Student: The target is a winged helix-turn-helix domain-containing protein from Enterobacter cloacae: MQYLLDGIVHYNDESRILTDNKREVELSLATSRLLNALIDANNSQVSRTELLEKVWEEHGLVASDNNLNRNISLLRKALLEFSLEDKIETIPKQGFVLHCQCTRVSTTRNSAYEKFKKICSSHR

The starting antibody Fv, with heavy (HC) and light (LC) chains each numbered sequentially, is: VH: EVKLEESGGGLVQPGGSMKLSCAASGFTFSKYEMDWVRQSPEKGLEWVAEIESKHHNYAIHYAESVKGRFTVSRDDSKSSVYLQMNSLRAEDTGIYYCSGYHLHYWGQGTLVTVSA VL: QVVLTQSPGIMSASPGEKVTITCSASSSVNYVYWFQQKPGTSPKLWIYSTSVLASGVPARFRGSGSGTSYSLTISRMEAEDAATYYCQQSDKYPYTFGGGTKLEIK

Modelled complex:
């Protein structure tokens, strides 16, 4: 699926790429899962417990608050490339909110770009 | 409320110079790239220049038609972007808009007329 | 540079008519933006990334297309839709706009 974040940044949840056509940032799997959970909440708070479950525990991985904090920081760093880092609000001791107009968009526009990226990343 | 307000337009002779200013409010100016776009009856909307944010080292891009004649700059402490226009030509005549955040925010425009 | 060619340059439509405005790109782009402009005002971002309506844009508007061929459609023309519409690309510098389509009400 593809999303348009605040009318500016395209996010593809399969390739885990954020782009504004000038710059591109690839997210790690955990950071991408974190962003997906925040997008799915549609500007509502997601609890720390739910994020630990969605990002790690549902995938058979060990969850920790330190890993959550680290991945929030990594996500903010990735969003900084597009001036969206401050859209993630920390609600102390409770969770996080993504303040973003996140719209699902057609994938046909990005298919040539994603095909090129897939070819380049198929290395040995 | 986001507000962009251009100023500095007016009448100028060919070969002359002029500096446009744009004052911004209602958003964190230093985080976003800023653009100049002009409009004339003959050419419609034409992108002129962009200056990127501090995070992107204030990188600058120009339309080919203005390279070497126009200089874009910004002052984040004043939430302002500027366009210095030198060696002006008749085809530079138009309404000059300040725009930001990937052309999401637009000012009201300032008229530049280059005429003998 | 990517040249965007809009068609038609000027058109009129009666209330209730379907309107289609086209934007053709000289080389493939990922998406286009559409701006609406009324006399005496600055352009307004109307449709994001080919197909996403900006806040407050009536549901009768639709954007579509890919590659080199894009369109803006109004399913049922209303008097308030009379304006000039521009397509725009930001895939490559220099950013470029279409020449505009002036849409008038009959």
């Amino acid at each position: 699926m593809q999303y348009l974040l605040d009318g500016i940044v395209h996010y593809n949840d399969e390739s885990r790429i954020l782009t504004d056509n000038k710059r591109e940032v690839e997210l790690s799997l955990a950071t991408s899962r974190l962003l997906n959970a925040l997008i799915d909440a549609n500007n509502s708070q997601v609890s720390r417990t739910e994020l630990l479950e969605k990002v790690w525990e549902e995938h058979g991985l060990v969850a920790s608050d330190n890993n959550l904090n680290r991945n929030i920081s990594l996500l903010r760093k990735a969003l900084l490339e597009f001036s969206l880092e401050d859209k993630i609000e920390t609600i102390p001791k409770q969770g996080f909110v993504l303040h973003c107009q996140c719209t699902r968009v057609s994938t046909t526009r990005n298919s040539a770009y994603e095909k090129f990226k897939k070819i380049c990343s198929s290395h040995r | 409320e986001v507000k962009l307000e251009e100023s500095g337009g007016g009448l100028v002779q060919p070969g002359g110079s002029m500096k446009l200013s744009c004052a911004a409010s209602g958003f964190t100016f230093s985080k976003y790239e800023m653009d100049w776009v002009r409009q004339s009856p003959e050419k419609g909307l034409e992108w002129v220049a962009e200056i990127e944010s501090k995070h992107h080292n204030y990188a600058i891009h120009y339309a080919e038609s203005v390279k070497g004649r126009f200089t874009v700059s910004r002052d984040d402490s004043k939430s302002s972007v500027y366009l210095q226009m030198n060696s002006l030509r008749a085809e530079d005549t138009g309404i000059y808009y300040c725009s930001g955040y990937h052309l999401h925010y637009w000012g009201q425009g300032t008229l530049v007329t280059v005429s003998a | 540079q990517v040249v965007l060619t809009q068609s038609p340059g000027i058109m009129s439509a009666s209330p209730g008519e379907k309107v289609t405005i086209t934007c053709s790109a000289s080389s493939s782009v990922n998406y286009v933006y559409w701006f609406q402009q009324k006399p005496g005002t600055s352009p307004k971002l109307w449709i994001y990334s080919t197909s996403v309506l900006a806040s407050g844009v009536p549901a009768r508007f639709r954007g579509s297309g890919s590659g080199t061929s894009y369109s803006l459609t109004i399913s049922r023309m209303e008097a308030e839709d009379a304006a000039t519409y521009y397509c725009q690309q930001s895939d490559k510098y220099p950013y470029t706009f279409g020449g505009g389509t002036k849409l008038e009400i009959k």

Tutor: All the structures and binding effects here come from computation, not measurement.

Student: What happens with HC H56R, HC H102G and LC D91S together?

Tutor: They bring a large predicted loss. Originally, HC H56 hydrogen-bonds to target R23 and E81, HC H102 rests against target I8, and LC D91 hydrogen-bonds to target N21. The variant cannot be placed reliably, so its contacts are unknown and no single mutation can be blamed.

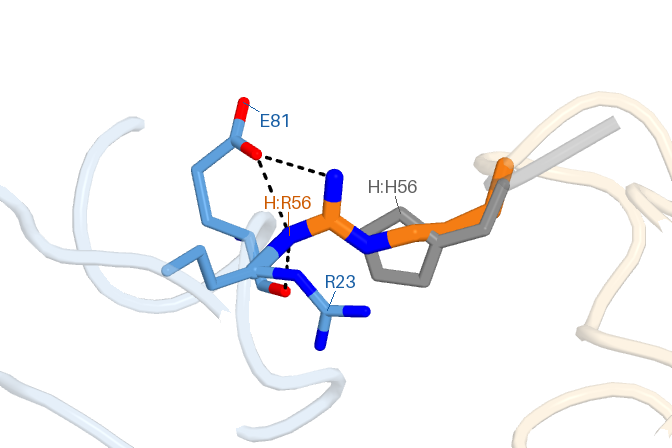
HC H56R is shown near target R23 and E81, with the old side chain gray, the new one orange and target residues blue. Throughout, dashed lines are the polar contacts of just the one model drawn; the text follows the consensus of the predictions, so the two can differ.

Student: And LC S49V alone?

Tutor: The modelled interface deteriorates. Serine hydrogen-bonds to target H10, whereas valine has no hydroxyl and touches target L4 instead. Bonds to target D6 and N21 also disappear elsewhere, suggesting that the nonpolar contact is a poor trade.

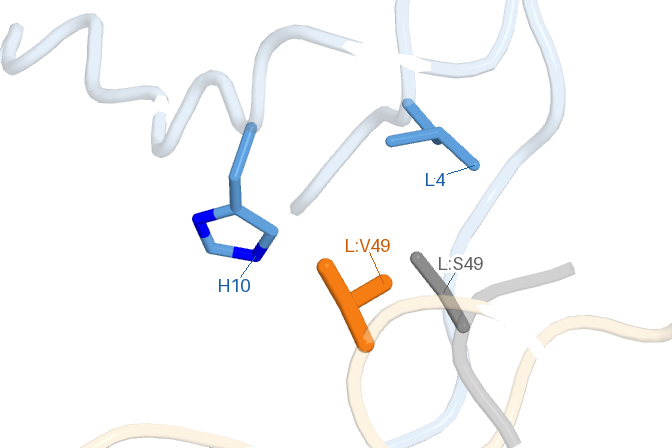
LC S49V is shown with target L4 and H10.

Student: What about HC H104Y, LC Y31E and LC V52S?

Tutor: The predicted loss is large, with no trustworthy placement. The original residues cover target G7 and I8 (HC H104), H10 and N21 (LC Y31), and L4 and T103 (LC V52). Disturbing that much packing may be the trouble.

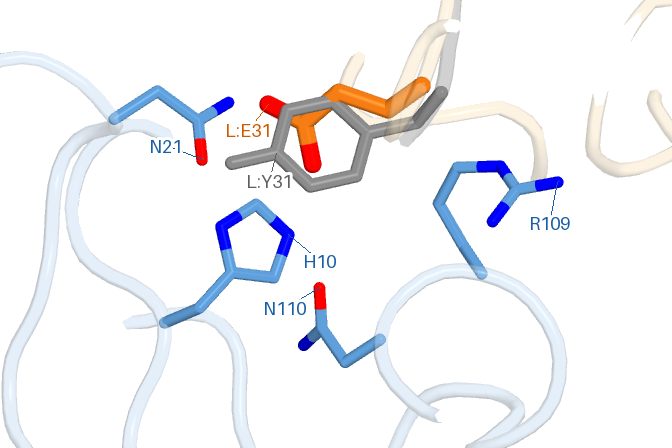
LC Y31E, overlaid on the earlier pose, is shown with target H10, N21, R109 and N110.

Student: How do HC H102Y, LC N30E and LC Y33W fare?

Tutor: The modelled interface deteriorates sharply, and the binding position is again uncertain. Besides altering the ring beside target I8, this replaces two hydrogen-bonding residues: LC N30, which reaches target N21, and LC Y33, which reaches the backbone of target G7.

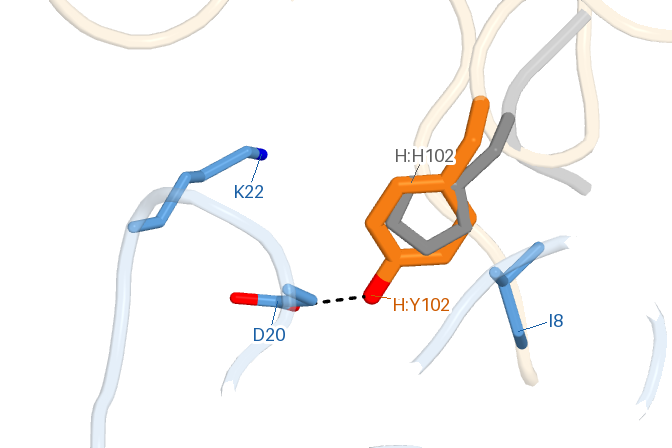
HC H102Y is shown with target I8, D20 and K22.

Student: And HC H102Y by itself?

Tutor: There is essentially no predicted change, so the starting design remains the running best. Tyrosine keeps the target I8 contact and adds a hydrogen bond to target D20, while bonds to target D6 and K22 vanish elsewhere. The previous loss therefore probably involves the LC mutations.

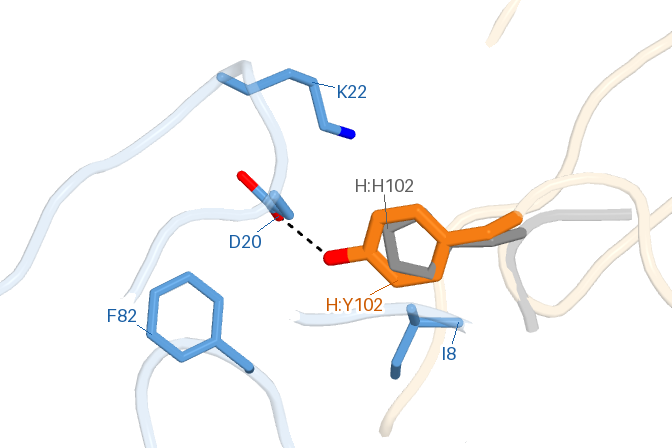
HC H102Y is shown with target I8, D20, K22 and F82.

Student: What do HC E33F, S53R and N57K do?

Tutor: They give a predicted gain and become the running best. HC E33 only grazes target K22, but phenylalanine lies against it. Unlike the short serine, HC R53 reaches the target, hydrogen-bonding to S83 and the backbone of L80 and E81, where a helix end plausibly offers free carbonyls. HC position 57 makes no lasting contact either way. The credit cannot be divided among the three.

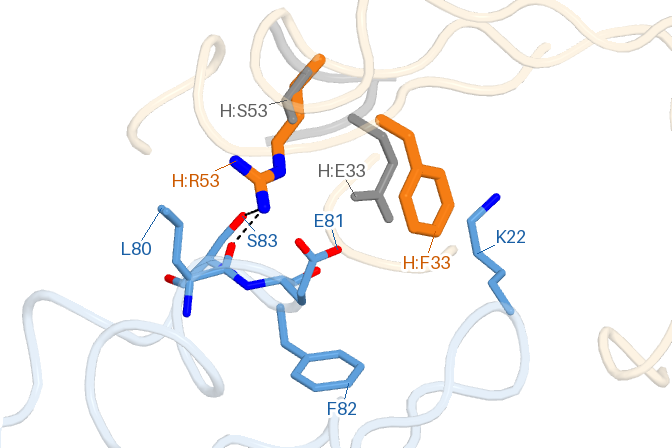
HC S53R and E33F are shown with target K22, L80, E81, F82 and S83.

Student: From there, what about HC Y32L, F33Y and Y101E?

Tutor: That is a predicted loss. HC Y33 still meets target K22, but HC L32 loses the contact with target S83. HC E101 stays against target I8 without the hydrogen bond to target D6's backbone, and its charge may sit badly near that aspartate.

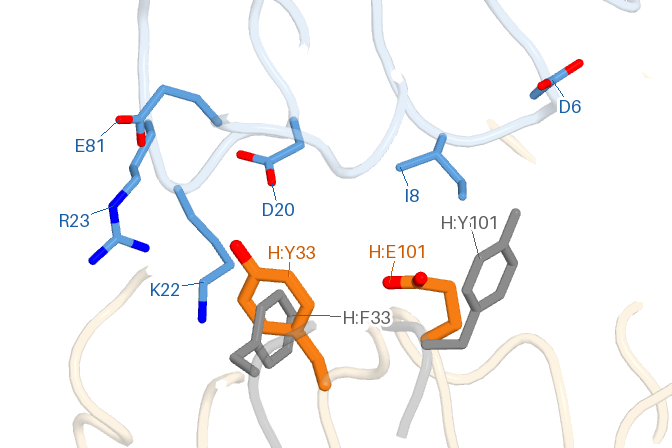
HC F33Y and Y101E are shown with target D6, I8, D20, K22, R23 and E81.

Student: And HC K31H, Y32N and Y101H?

Tutor: The modelled interface deteriorates. HC H31 trades a salt bridge with target D86 for hydrogen bonds to target E85 and D86. HC N32 hardly reaches target S83, and HC H101 loses the bond to target D6's backbone. This variant and the previous one both replace the same two tyrosines, which suggests that at least one matters.

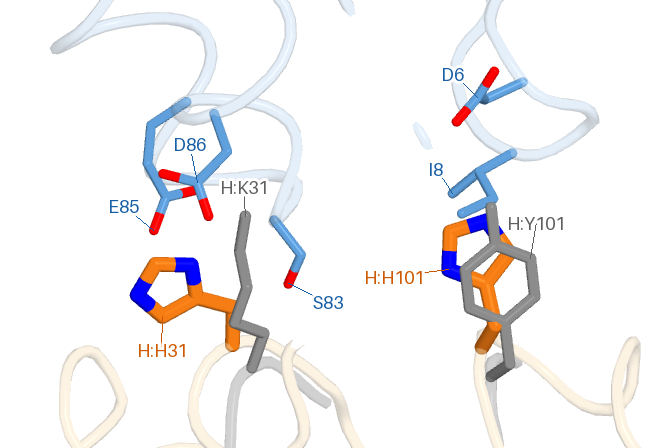
HC K31H and Y101H are shown with target D6, I8, S83, E85 and D86.

Student: What does HC H55Y do?

Tutor: The modelled interface improves, making this the running best. Like histidine, tyrosine touches target L80 and hydrogen-bonds to target E81, but here it also lies against E81. Its larger ring may cover this helix surface better. Elsewhere, HC H104 gains contact with target G7.

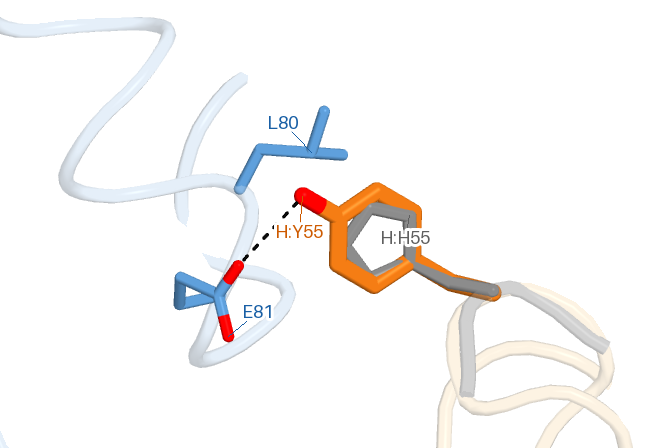
HC H55Y is shown with target L80 and E81.

Student: How about HC H102K?

Tutor: A large predicted loss follows. Histidine nestles against target I8 and D20, while lysine keeps I8 but meets D20 through a backbone hydrogen bond. HC R53 and H56 each lose a bond too. Since tyrosine is tolerated, this spot may prefer a ring to a flexible, charged chain.

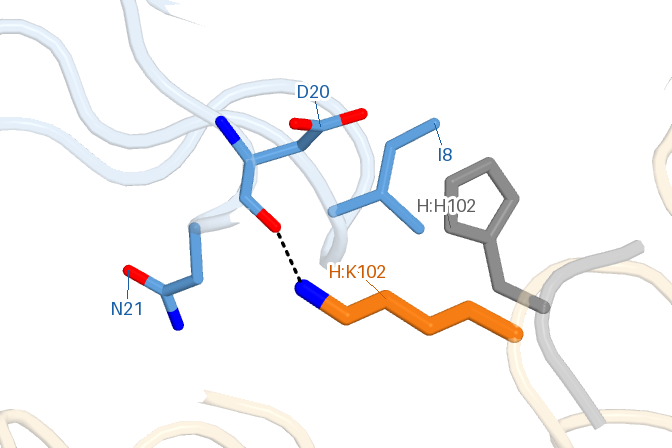
HC H102K is shown with target I8, D20 and N21.

Student: And HC K31N?

Tutor: The prediction is about level, so the running best stands. Asparagine gives up lysine's salt bridge to target D86 and its packing against target S83, but the backbone hydrogen bond to S83 survives. The salt bridge seems dispensable.

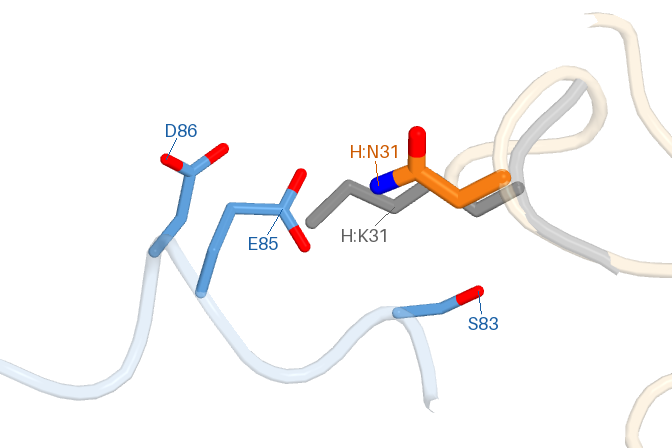
HC K31N is shown with target S83, E85 and D86.

Student: What about HC K31I?

Tutor: Here the modelled interface deteriorates. Isoleucine keeps and loses the same contacts as asparagine, but HC F33 also leaves target K22, and HC R53 loses its bond to target S83. A branched, nonpolar side chain may suit this acidic edge poorly and unsettle its neighbours.

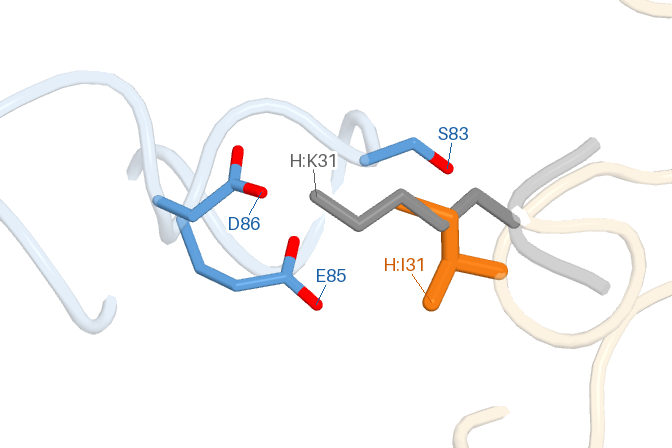
HC K31I is shown with target S83, E85 and D86.

Student: What comes of HC Y32T, F33W and E52Y?

Tutor: The result is a large predicted loss. HC Y52 touches target R23 but cannot form glutamate's salt bridges to target K22 and R23. HC W33 loses the packing against target K22, HC T32 makes no lasting contact, and HC E50's bridge to that lysine goes too. Leaving the basic pair without acidic partners is a likely cause, though no mutation is isolated.

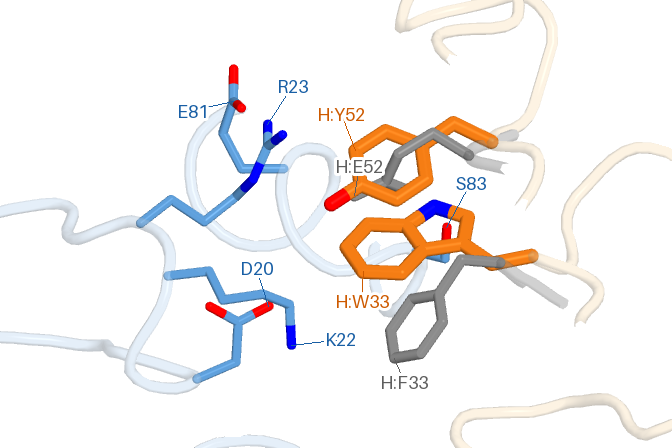
HC F33W and E52Y are shown with target D20, K22, R23, E81 and S83.

Student: And LC S90T?

Tutor: It yields a predicted gain and becomes the running best. Serine and threonine both only brush target N21, so direct contact does not explain it. However, LC N30 now presses against that residue and LC Y31 hydrogen-bonds to it, so the extra methyl may help position them.

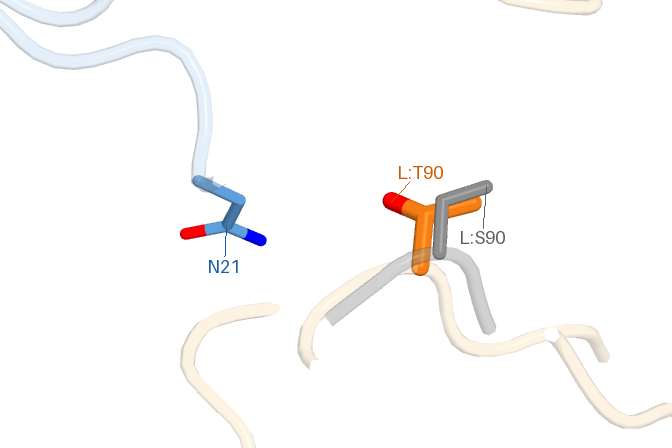
LC S90T is shown with target N21.

Student: What about HC F33L, R53S and Y55H?

Tutor: The modelled interface deteriorates greatly. Leucine scarcely reaches target K22, and serine loses all of arginine's bonds to target L80, E81 and S83. HC H55 keeps the same kinds of contact as tyrosine, although it fares worse in the earlier direct comparison. This fits the three replaced residues mattering as a group.

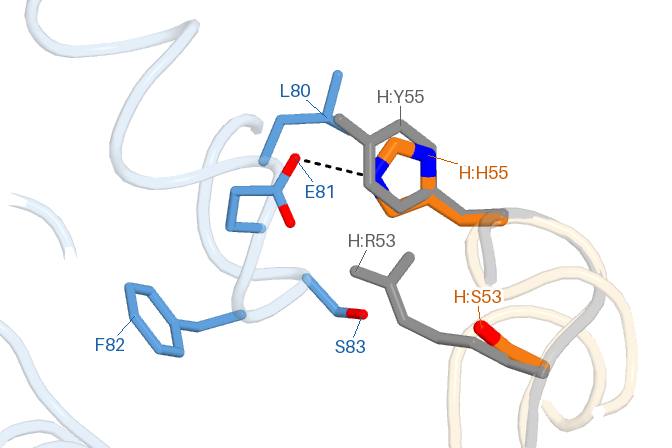
HC Y55H and R53S are shown with target L80, E81, F82 and S83.

Student: And LC D91W?

Tutor: The prediction is a loss. Aspartate hydrogen-bonds to target N21, whereas tryptophan leans on target E24, and LC N30 loses its hold on N21 as well. New LC contacts with target I8 and H10 apparently do not compensate.

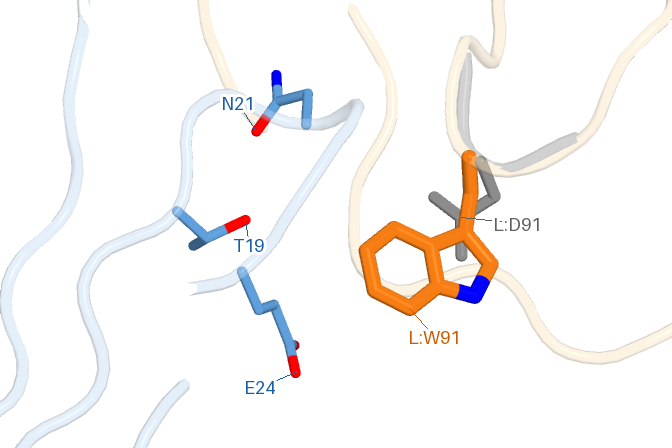
LC D91W is shown with target T19, N21 and E24, with the old binder overlaid on the new pose.

Student: Which design is best overall?

Tutor: It carries HC E33F, S53R, H55Y and N57K with LC S90T, and shows a large predicted gain over the start, with a confidently modelled interface: VH: EVKLEESGGGLVQPGGSMKLSCAASGFTFSKYFMDWVRQSPEKGLEWVAEIERKYHKYAIHYAESVKGRFTVSRDDSKSSVYLQMNSLRAEDTGIYYCSGYHLHYWGQGTLVTVSA VL: QVVLTQSPGIMSASPGEKVTITCSASSSVNYVYWFQQKPGTSPKLWIYSTSVLASGVPARFRGSGSGTSYSLTISRMEAEDAATYYCQQTDKYPYTFGGGTKLEIK

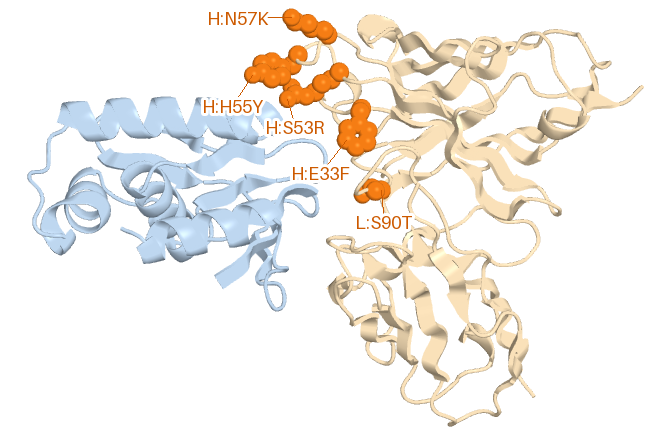
The final complex shows the target in pale blue and the binder in pale orange, with side chains that differ from the start as orange spheres.

Student: So what does this target want from a binder?

Tutor: The predictions favor acidic HC E50 and E52 facing target K22 and R23, with HC F33 lying against the lysine and HC H56 bonding to target R23 and E81. Along target L80, E81 and S83, they favor the long hydrogen-bond donor HC R53 and the aromatic HC Y55. Rings at HC 101, 102 and 104 cover target D6 to I8. Target N21 is best served by hydrogen-bonding partners at LC 30, 31 and 91, apparently helped by LC T90, and target H10 by the hydroxyl of LC S49. HC 31 accepts lysine or asparagine.

The predictions argue against lysine at HC 102, isoleucine at HC 31, valine at LC 49 and tryptophan at LC 91. Less certainly, because those mutations come in groups, they discourage removing the acid at HC 52 or the tyrosines at HC 32 and 101.